# Antibody Fv changes against EmrR

The target was EmrR, a DNA-binding transcriptional regulator of the MarR/EmrR family.

Target sequence (residues named without a prefix): MKLNHDCVRACMLYLEENLDMKSRINLVGVHLKGYSDDDVLYSFIKLSEAGFINGKPQPAGNNPAYVFMTTSITYEGHKFIDSVRDDKVWSATKKISSKVKSISIEMLTTIATNVLTKMLLG

Starting Fv (heavy chain H: and light chain L:, each numbered sequentially): VH: EVKLEESGAELVRPGASVTLSCAASGYDITDASMHWVKQPPVGGLEWIGTLRPHDGKPAYNQNFKGRATLTADKSSSTAYMELRSLTSEDSAVYYCTRKRYWDPKTSSRNYLDYWGQGTSVTVSS VL: DIQMTQSPSSLSASLGGKVTITCQSSQDIYNHLGWYQHKPGKGPRLLIHYTYRLQPDIPSRFSGSGSGRDYSFSISNLEPEDTATYYCLQYLLQPLTFGAGTKLELK

Modelled complex:
Amino acid sequence: MKLNHDCVRACMLYLEENLDMKSRINLVGVHLKGYSDDDVLYSFIKLSEAGFINGKPQPAGNNPAYVFMTTSITYEGHKFIDSVRDDKVWSATKKISSKVKSISIEMLTTIATNVLTKMLLG
Amino acid sequence: EVKLEESGAELVRPGASVTLSCAASGYDITDASMHWVKQPPVGGLEWIGTLRPHDGKPAYNQNFKGRATLTADKSSSTAYMELRSLTSEDSAVYYCTRKRYWDPKTSSRNYLDYWGQGTSVTVSS
Amino acid sequence: DIQMTQSPSSLSASLGGKVTITCQSSQDIYNHLGWYQHKPGKGPRLLIHYTYRLQPDIPSRFSGSGSGRDYSFSISNLEPEDTATYYCLQYLLQPLTFGAGTKLELK
Repeated sequence: MKLNHDCVRACMLYLEENLDMKSRINLVGVHLKGYSDDDVLYSFIKLSEAGFINGKPQPAGNNPAYVFMTTSITYEGHKFIDSVRDDKVWSATKKISSKVKSISIEMLTTIATNVLTKMLLG
Repeated sequence: EVKLEESGAELVRPGASVTLSCAASGYDITDASMHWVKQPPVGGLEWIGTLRPHDGKPAYNQNFKGRATLTADKSSSTAYMELRSLTSEDSAVYYCTRKRYWDPKTSSRNYLDYWGQGTSVTVSS
Repeated sequence: DIQMTQSPSSLSASLGGKVTITCQSSQDIYNHLGWYQHKPGKGPRLLIHYTYRLQPDIPSRFSGSGSGRDYSFSISNLEPEDTATYYCLQYLLQPLTFGAGTKLELK
């Protein structure tokens, strides 16, 4: 499966809104408007692997049903969210990143940070 | 102003089939999954299954798999449940209810937040 | 499947009083639990999601708490319109499962 960067951003925005200090969220079964369940789950798995959120998929009890609990967004995850939250920054980031065939989440973060910095410094 | 308007009461014979409808207004039905719930005369609520209209893939409670079929028609904003091979145990009130997909612009986190008024099905010989 | 054990099955209470209803799940549901009010002739009404998060327009005299397998729902300062049947729902895993319900009557 290819990683959908818009879906990755939506996943992080979902967690920022829905996690609090007391909560744990089962990421299996999260439904985001405009994305398939496979894209959403794949995005959460890759975000965990990249160190943006904690948790990983695990079997639930004696059934093979999956549970993927997360409790927090990491510091690196917050840096990503802060750089891509603004729709204008994100749109500009995607325009810049489309000039190359493929780009990592890390490079997207770098581009988005640079776009945000330029907008703030005027 | 979200409304789920269910079809009217049904009286049917054992062995027959029935199709119940749930007309949605106040939102785009492709932005939510539709769930169906059974309330028998005695006892509590039992989840039947769900359908995601955007990809048409249902999931069913094992107790209803093979007898229930969930569908939706986007053009009429209506969800349907067909129950087949009815017995007296199927006499119940049936509800439709939705689970809204999360969207950063609307910030929706509710689970099964709007329900229809229920459709009474009576199975008698 | 996750079983939900709701108690009590019925309650009688006085206006202005307080009641507490409990649900116990057969396994940890990580606070993935909702509380519903159901009146005859109407569909259920969602009051609380994620154990403690009130829906908009639900008065703060309704509250929820709990963790793990043990969850509670309370109504304080009871009003006549609170006469209803109340259900818990777990939504961690499919099939979604409800408690058996608690019928509340005011004297």

All structures and reported effects were computed predictions, not measurements.

## Trial 1

Against the starting template, H:W102->I/L:H32->F/L:Y50->N/L:L92->V was predicted to give a far poorer binder. H:W102 had rested against L13, Y14, E17 and L32, while the three light-chain residues had made hydrogen bonds to R24 or N26. The variant could not be placed reliably. Losing the large indole ring may have mattered, but no change was isolated.

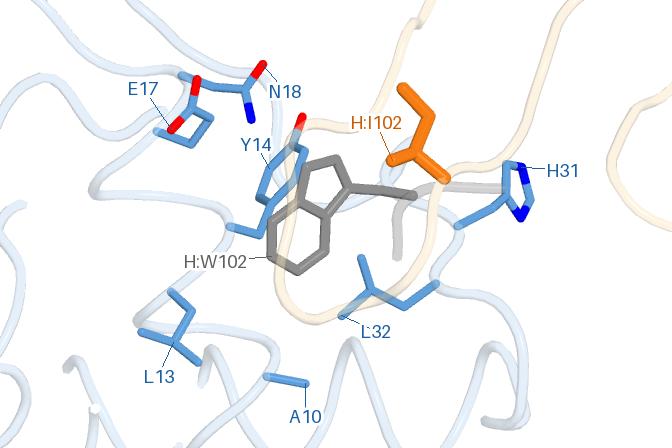
H:W102->I near L13, Y14, E17 and L32, with the old side chain gray, the new one orange and target residues blue. Each close-up shows one of several predicted models, with close polar atoms joined by dashes; some don't hold up in repeat predictions, and the text doesn't count them.

## Trial 2

The short version for H:K99->I/H:Y101->F: likely better binding. In CDR-H3, H:I99 grazed H31, where the lysine had made no lasting contact. H:F101 kept the tyrosine's contacts with H31 and K33 and added L32. Nearby, H:N110 gained a hydrogen bond to the H31 backbone, although L:Y52 lost one to D20. A less polar loop may have settled better along this stretch. Both changes entered the template.

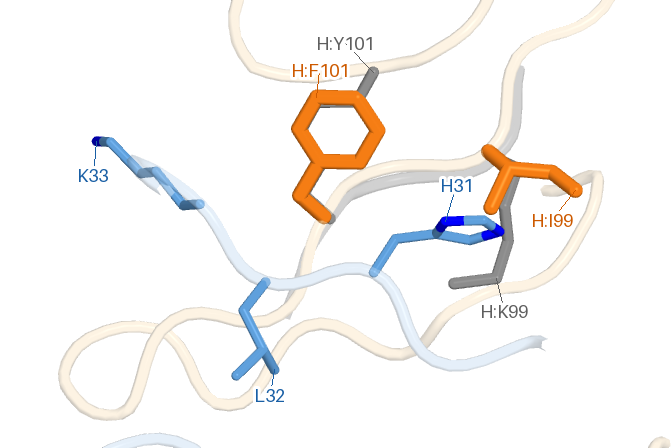
H:K99->I/H:Y101->F beside H31, L32 and K33.

## Trial 3

With H:N110->H/L:Y30->E/L:Y52->E, predicted affinity fell sharply relative to the template. H:N110 had bonded to the H31 backbone, L:Y30 had lain against R24 and M69, and L:Y52 had brushed D20, K22 and S23. No dependable complex emerged, so lost ring packing and repulsion between L:E52 and D20 remained only possible causes.

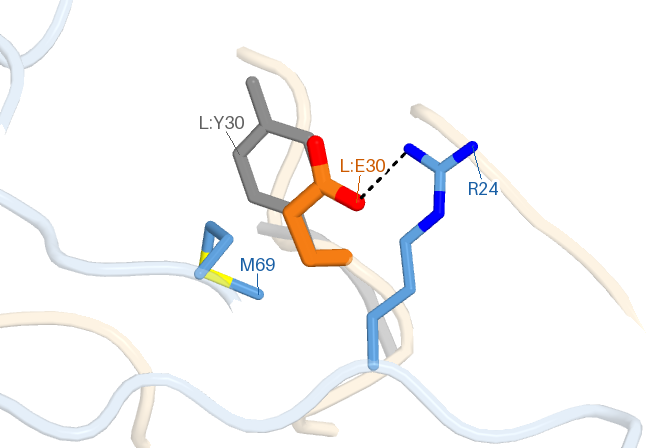
L:Y30->E beside R24 and M69.

## Trial 4

Compared with the template, L:Y52->D/L:L92->A/L:L93->A was expected to bind much more weakly. The CDR-L3 leucines had covered N26, A60 and V67, a surface that alanines would struggle to reach. The aspartate also put a negative charge at a position near D20. Either could have hurt, but the variant's placement was too uncertain to tell.

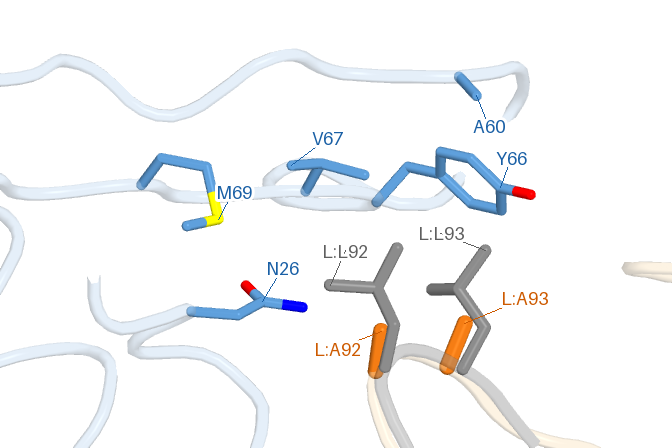
L:L92->A/L:L93->A near N26, A60 and V67.

## Trial 5

In short, H:R52->Y/H:W102->Y/L:Y50->L/L:Q94->N likely worsened binding. H:Y52 leaned on H31, giving up the arginine's salt bridge to D37 and hydrogen bond to the Y35 backbone. H:Y102 kept the backbone pairing with H31 and K33 and bonded to E17, but no longer reached L13. L:L50 lost the hydrogen bond to the R24 backbone, and L:N94 only skimmed N63. These losses apparently outweighed gains elsewhere, including a salt bridge from H:D103 to K33.

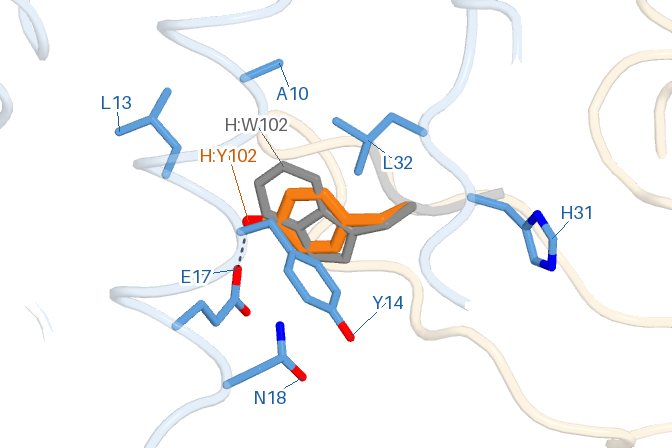
H:W102->Y with L13, Y14, E17 and L32.

## Trial 6

For H:D31->E/H:F101->Y/L:Y50->N/L:L92->P, computed affinity decreased relative to the template. H:E31 preserved the salt bridge to K33, but H:Y101 lost contact with L32 and L:N50 no longer bonded to R24. L:P92 sat against G29 and lost the backbone hydrogen bond to N26, perhaps because proline constrained the loop.

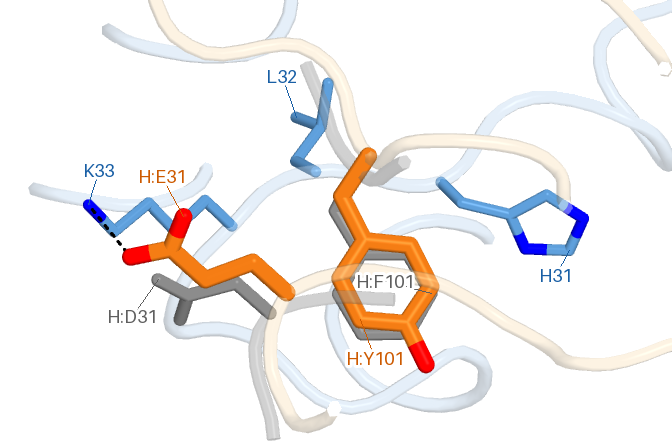
H:D31->E/H:F101->Y near H31, L32 and K33.

## Trial 7

Against the template, L:Y50->H/L:L92->K was predicted to leave a far weaker binder. L:Y50 had lain along S23 and R24 and bonded to the R24 backbone, while L:L92 had held N26. The variant had no trustworthy binding geometry. Histidine may have been too short for that bond, and lysine a poor substitute for nonpolar packing.

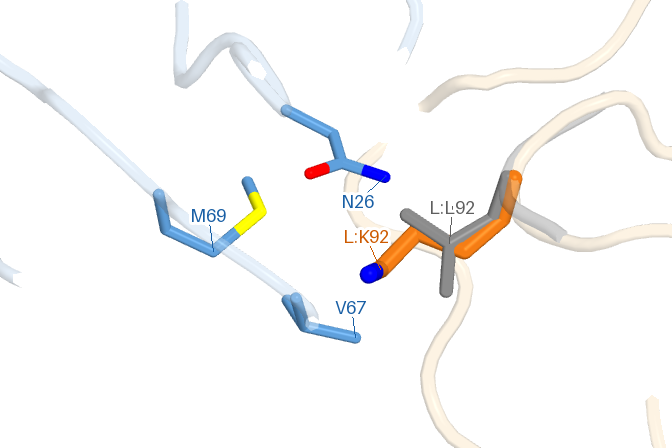
L:L92->K near N26, V67 and M69, with the variant overlaid on the template's pose.

## Trial 8

The short version for H:W102->Y/H:D103->W: likely much worse binding. H:W102 had spanned L13, Y14, E17 and L32, with H:D103 against K33. The new contacts could not be established. H:Y102 had still allowed a defined complex in trial 5, so suspicion fell on replacing a small acid beside K33 with a bulky ring, although the other changes differed too.

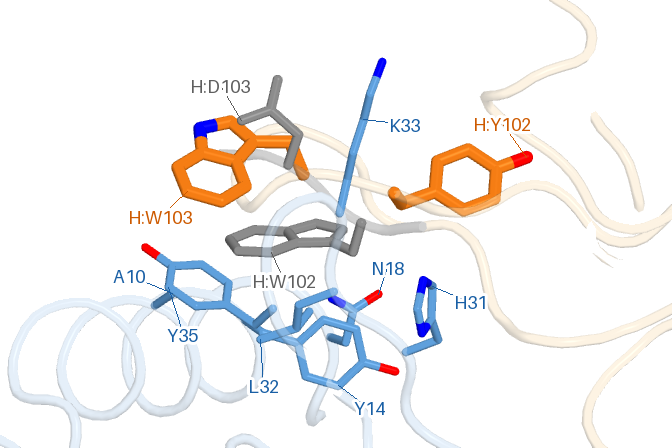
H:W102->Y/H:D103->W near Y14, L32, K33 and Y35.

## Trial 9

With H:S33->T/H:S107->K/H:N110->Q/L:L93->I, predicted affinity rose above the template's. H:K107 turned the serine's hydrogen bond to E17 into a salt bridge with added packing, and H:T33 made a new contact with H31. H:Q110 kept the asparagine's hold on H31, while L:I93 retained A60 but lost V67. The new charge pair was a plausible contributor, though it was not tested alone. All four changes were carried forward.

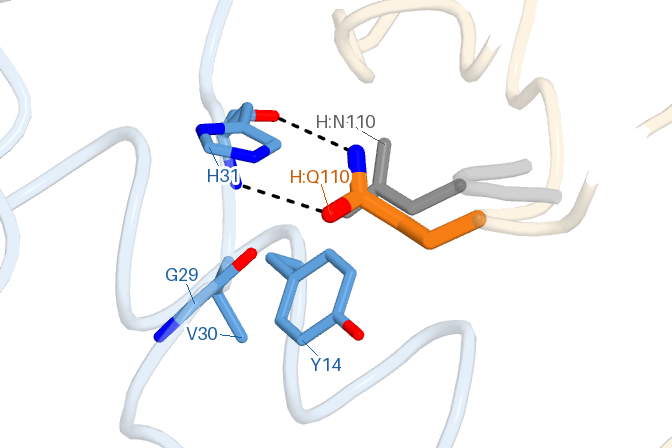
H:N110->Q beside G29, V30 and H31.

## Trial 10

Against the new template, H:R52->E/H:F101->Y/H:W102->Y/L:L92->F was modelled as a poorer binder. H:E52 replaced the salt bridge to D37 with a like charge close by, which was probably repulsive. H:Y102 again fell short of L13, whereas H:Y101 kept the phenylalanine's contacts. L:F92 additionally reached M69, apparently without making up the difference.

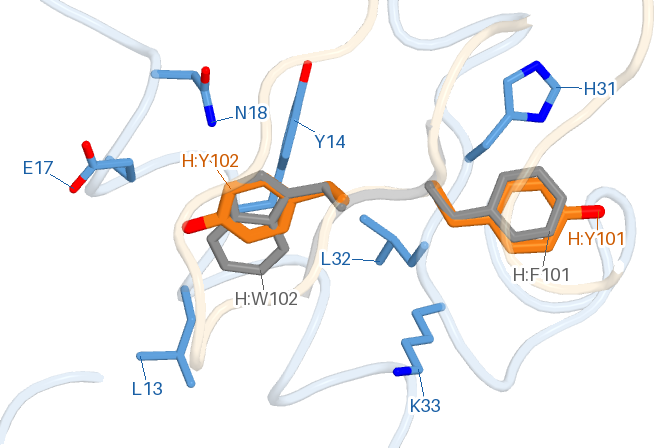
H:F101->Y/H:W102->Y with L13, Y14, E17 and H31 to K33.

## Trial 11

In brief, H:R52->Q/H:F101->Y/H:Q110->Y likely weakened binding. H:Q52 still hydrogen-bonded to D37 but lacked the charge pairing and the bond to Y35. H:Y110 stayed against H31 without bonding to its backbone, and contacts at H:101 were unchanged. The lost polar interactions offered the simplest explanation.

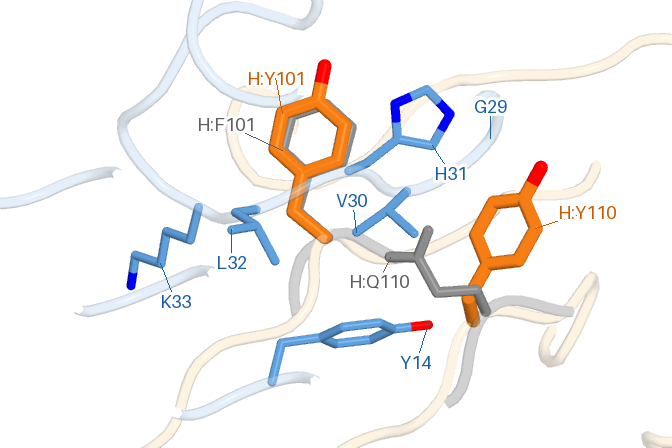
H:F101->Y/H:Q110->Y near Y14 and G29 to K33.

## Trial 12

For H:F101->Y/H:W102->F, computed affinity dropped far below the template's. Both rings kept their target partners, and the backbone pairing with H31 and K33 survived. Elsewhere, H:R52 lost its bond to Y35 while H:R109 gained a salt bridge to E17. The contacts did not explain so large a drop.

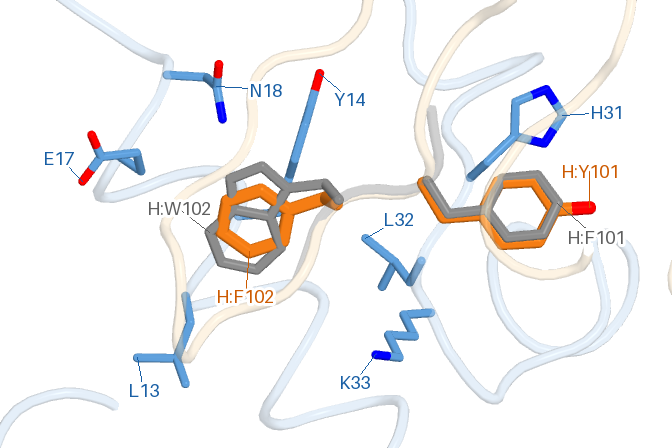
H:F101->Y/H:W102->F with L13, Y14, E17 and H31 to K33.

## Trial 13

Relative to the template, H:W102->F/L:R53->N/L:L92->Y was predicted to bind less well. H:F102 again kept the tryptophan's partners, and L:Y92 traded V67 for M69 while still holding N26. L:N53 lost the arginine's salt bridge to D20 and found no stable replacement. That was the clearest loss, although the smaller ring at H:102 could also have contributed.

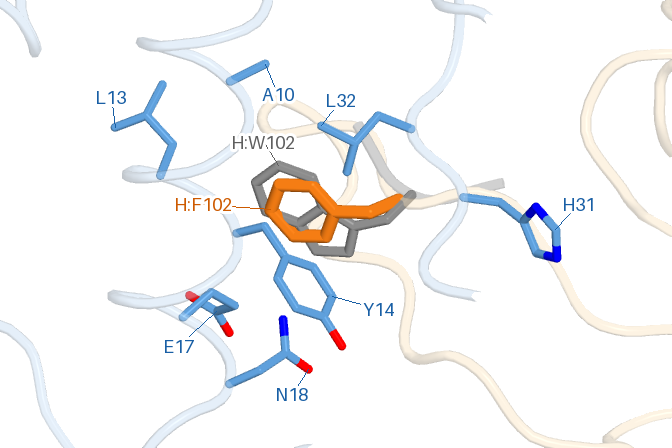
H:W102->F near L13, Y14, E17 and L32.

## Trial 14

The short version for H:H54->S/L:Y30->F/L:Q55->R: likely better binding. L:F30 lay against R24 and M69 as the tyrosine had, suggesting that the hydroxyl was dispensable. Neither H:54 nor L:55 made a persistent target contact before or after, and L:I93 lost its contact with A60, so the contacts left the gain unexplained. All three changes were kept.

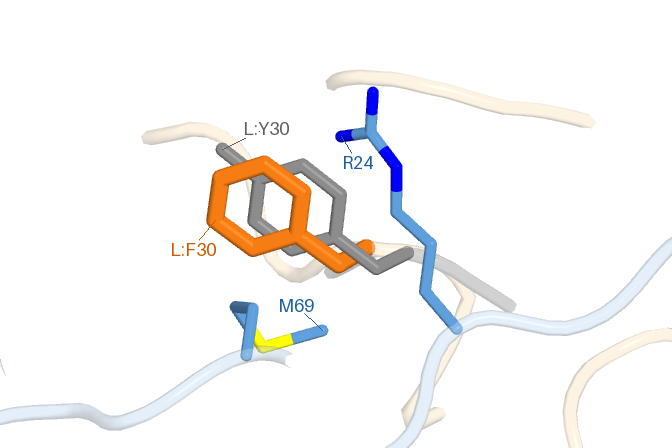
L:Y30->F beside R24 and M69.

## Final design

The best design combined the changes from trials 2, 9 and 14. It was predicted to bind far better than the starting Fv, with moderate confidence in its modelled interface.

Final sequence: VH: EVKLEESGAELVRPGASVTLSCAASGYDITDATMHWVKQPPVGGLEWIGTLRPSDGKPAYNQNFKGRATLTADKSSSTAYMELRSLTSEDSAVYYCTRIRFWDPKTKSRQYLDYWGQGTSVTVSS VL: DIQMTQSPSSLSASLGGKVTITCQSSQDIFNHLGWYQHKPGKGPRLLIHYTYRLRPDIPSRFSGSGSGRDYSFSISNLEPEDTATYYCLQYLIQPLTFGAGTKLELK

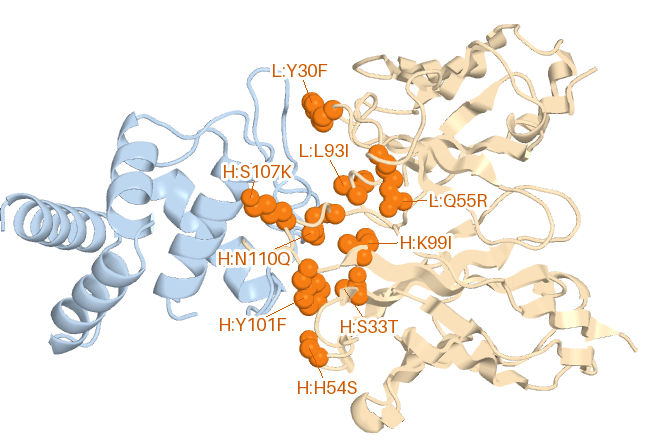
The whole final complex, with the target pale blue, the binder pale orange and side chains that differ from the start as orange spheres.

## What the predictions favored

Changes always came in groups, so preferences at single positions were inferences.

CDR-H3 carried the core of the interface. The predictions favored tryptophan at H:102, covering L13, Y14, E17 and L32 while its backbone paired with H31 and K33. They also favored phenylalanine at H:101 together with isoleucine at H:99, and an amide side chain at H:110, which bonded to the H31 backbone.

Around that core they favored complementary charges: H:R52 with D37, H:K107 with E17, L:R53 with D20 and H:D31 with K33. The light chain did best with an aromatic ring at L:30 against R24 and M69, tyrosine at L:50 for the R24 backbone, L:H32 and L:L92 at N26, and a branched nonpolar residue at L:93.

The predictions argued against placing acids near D37 or D20, removing salt bridges and trimming the CDR-L3 side chains. Every variant that replaced H:W102, H:R52, L:Y50 or L:L92, or restored tyrosine at H:101, was predicted to bind worse, even when one aromatic ring merely replaced another.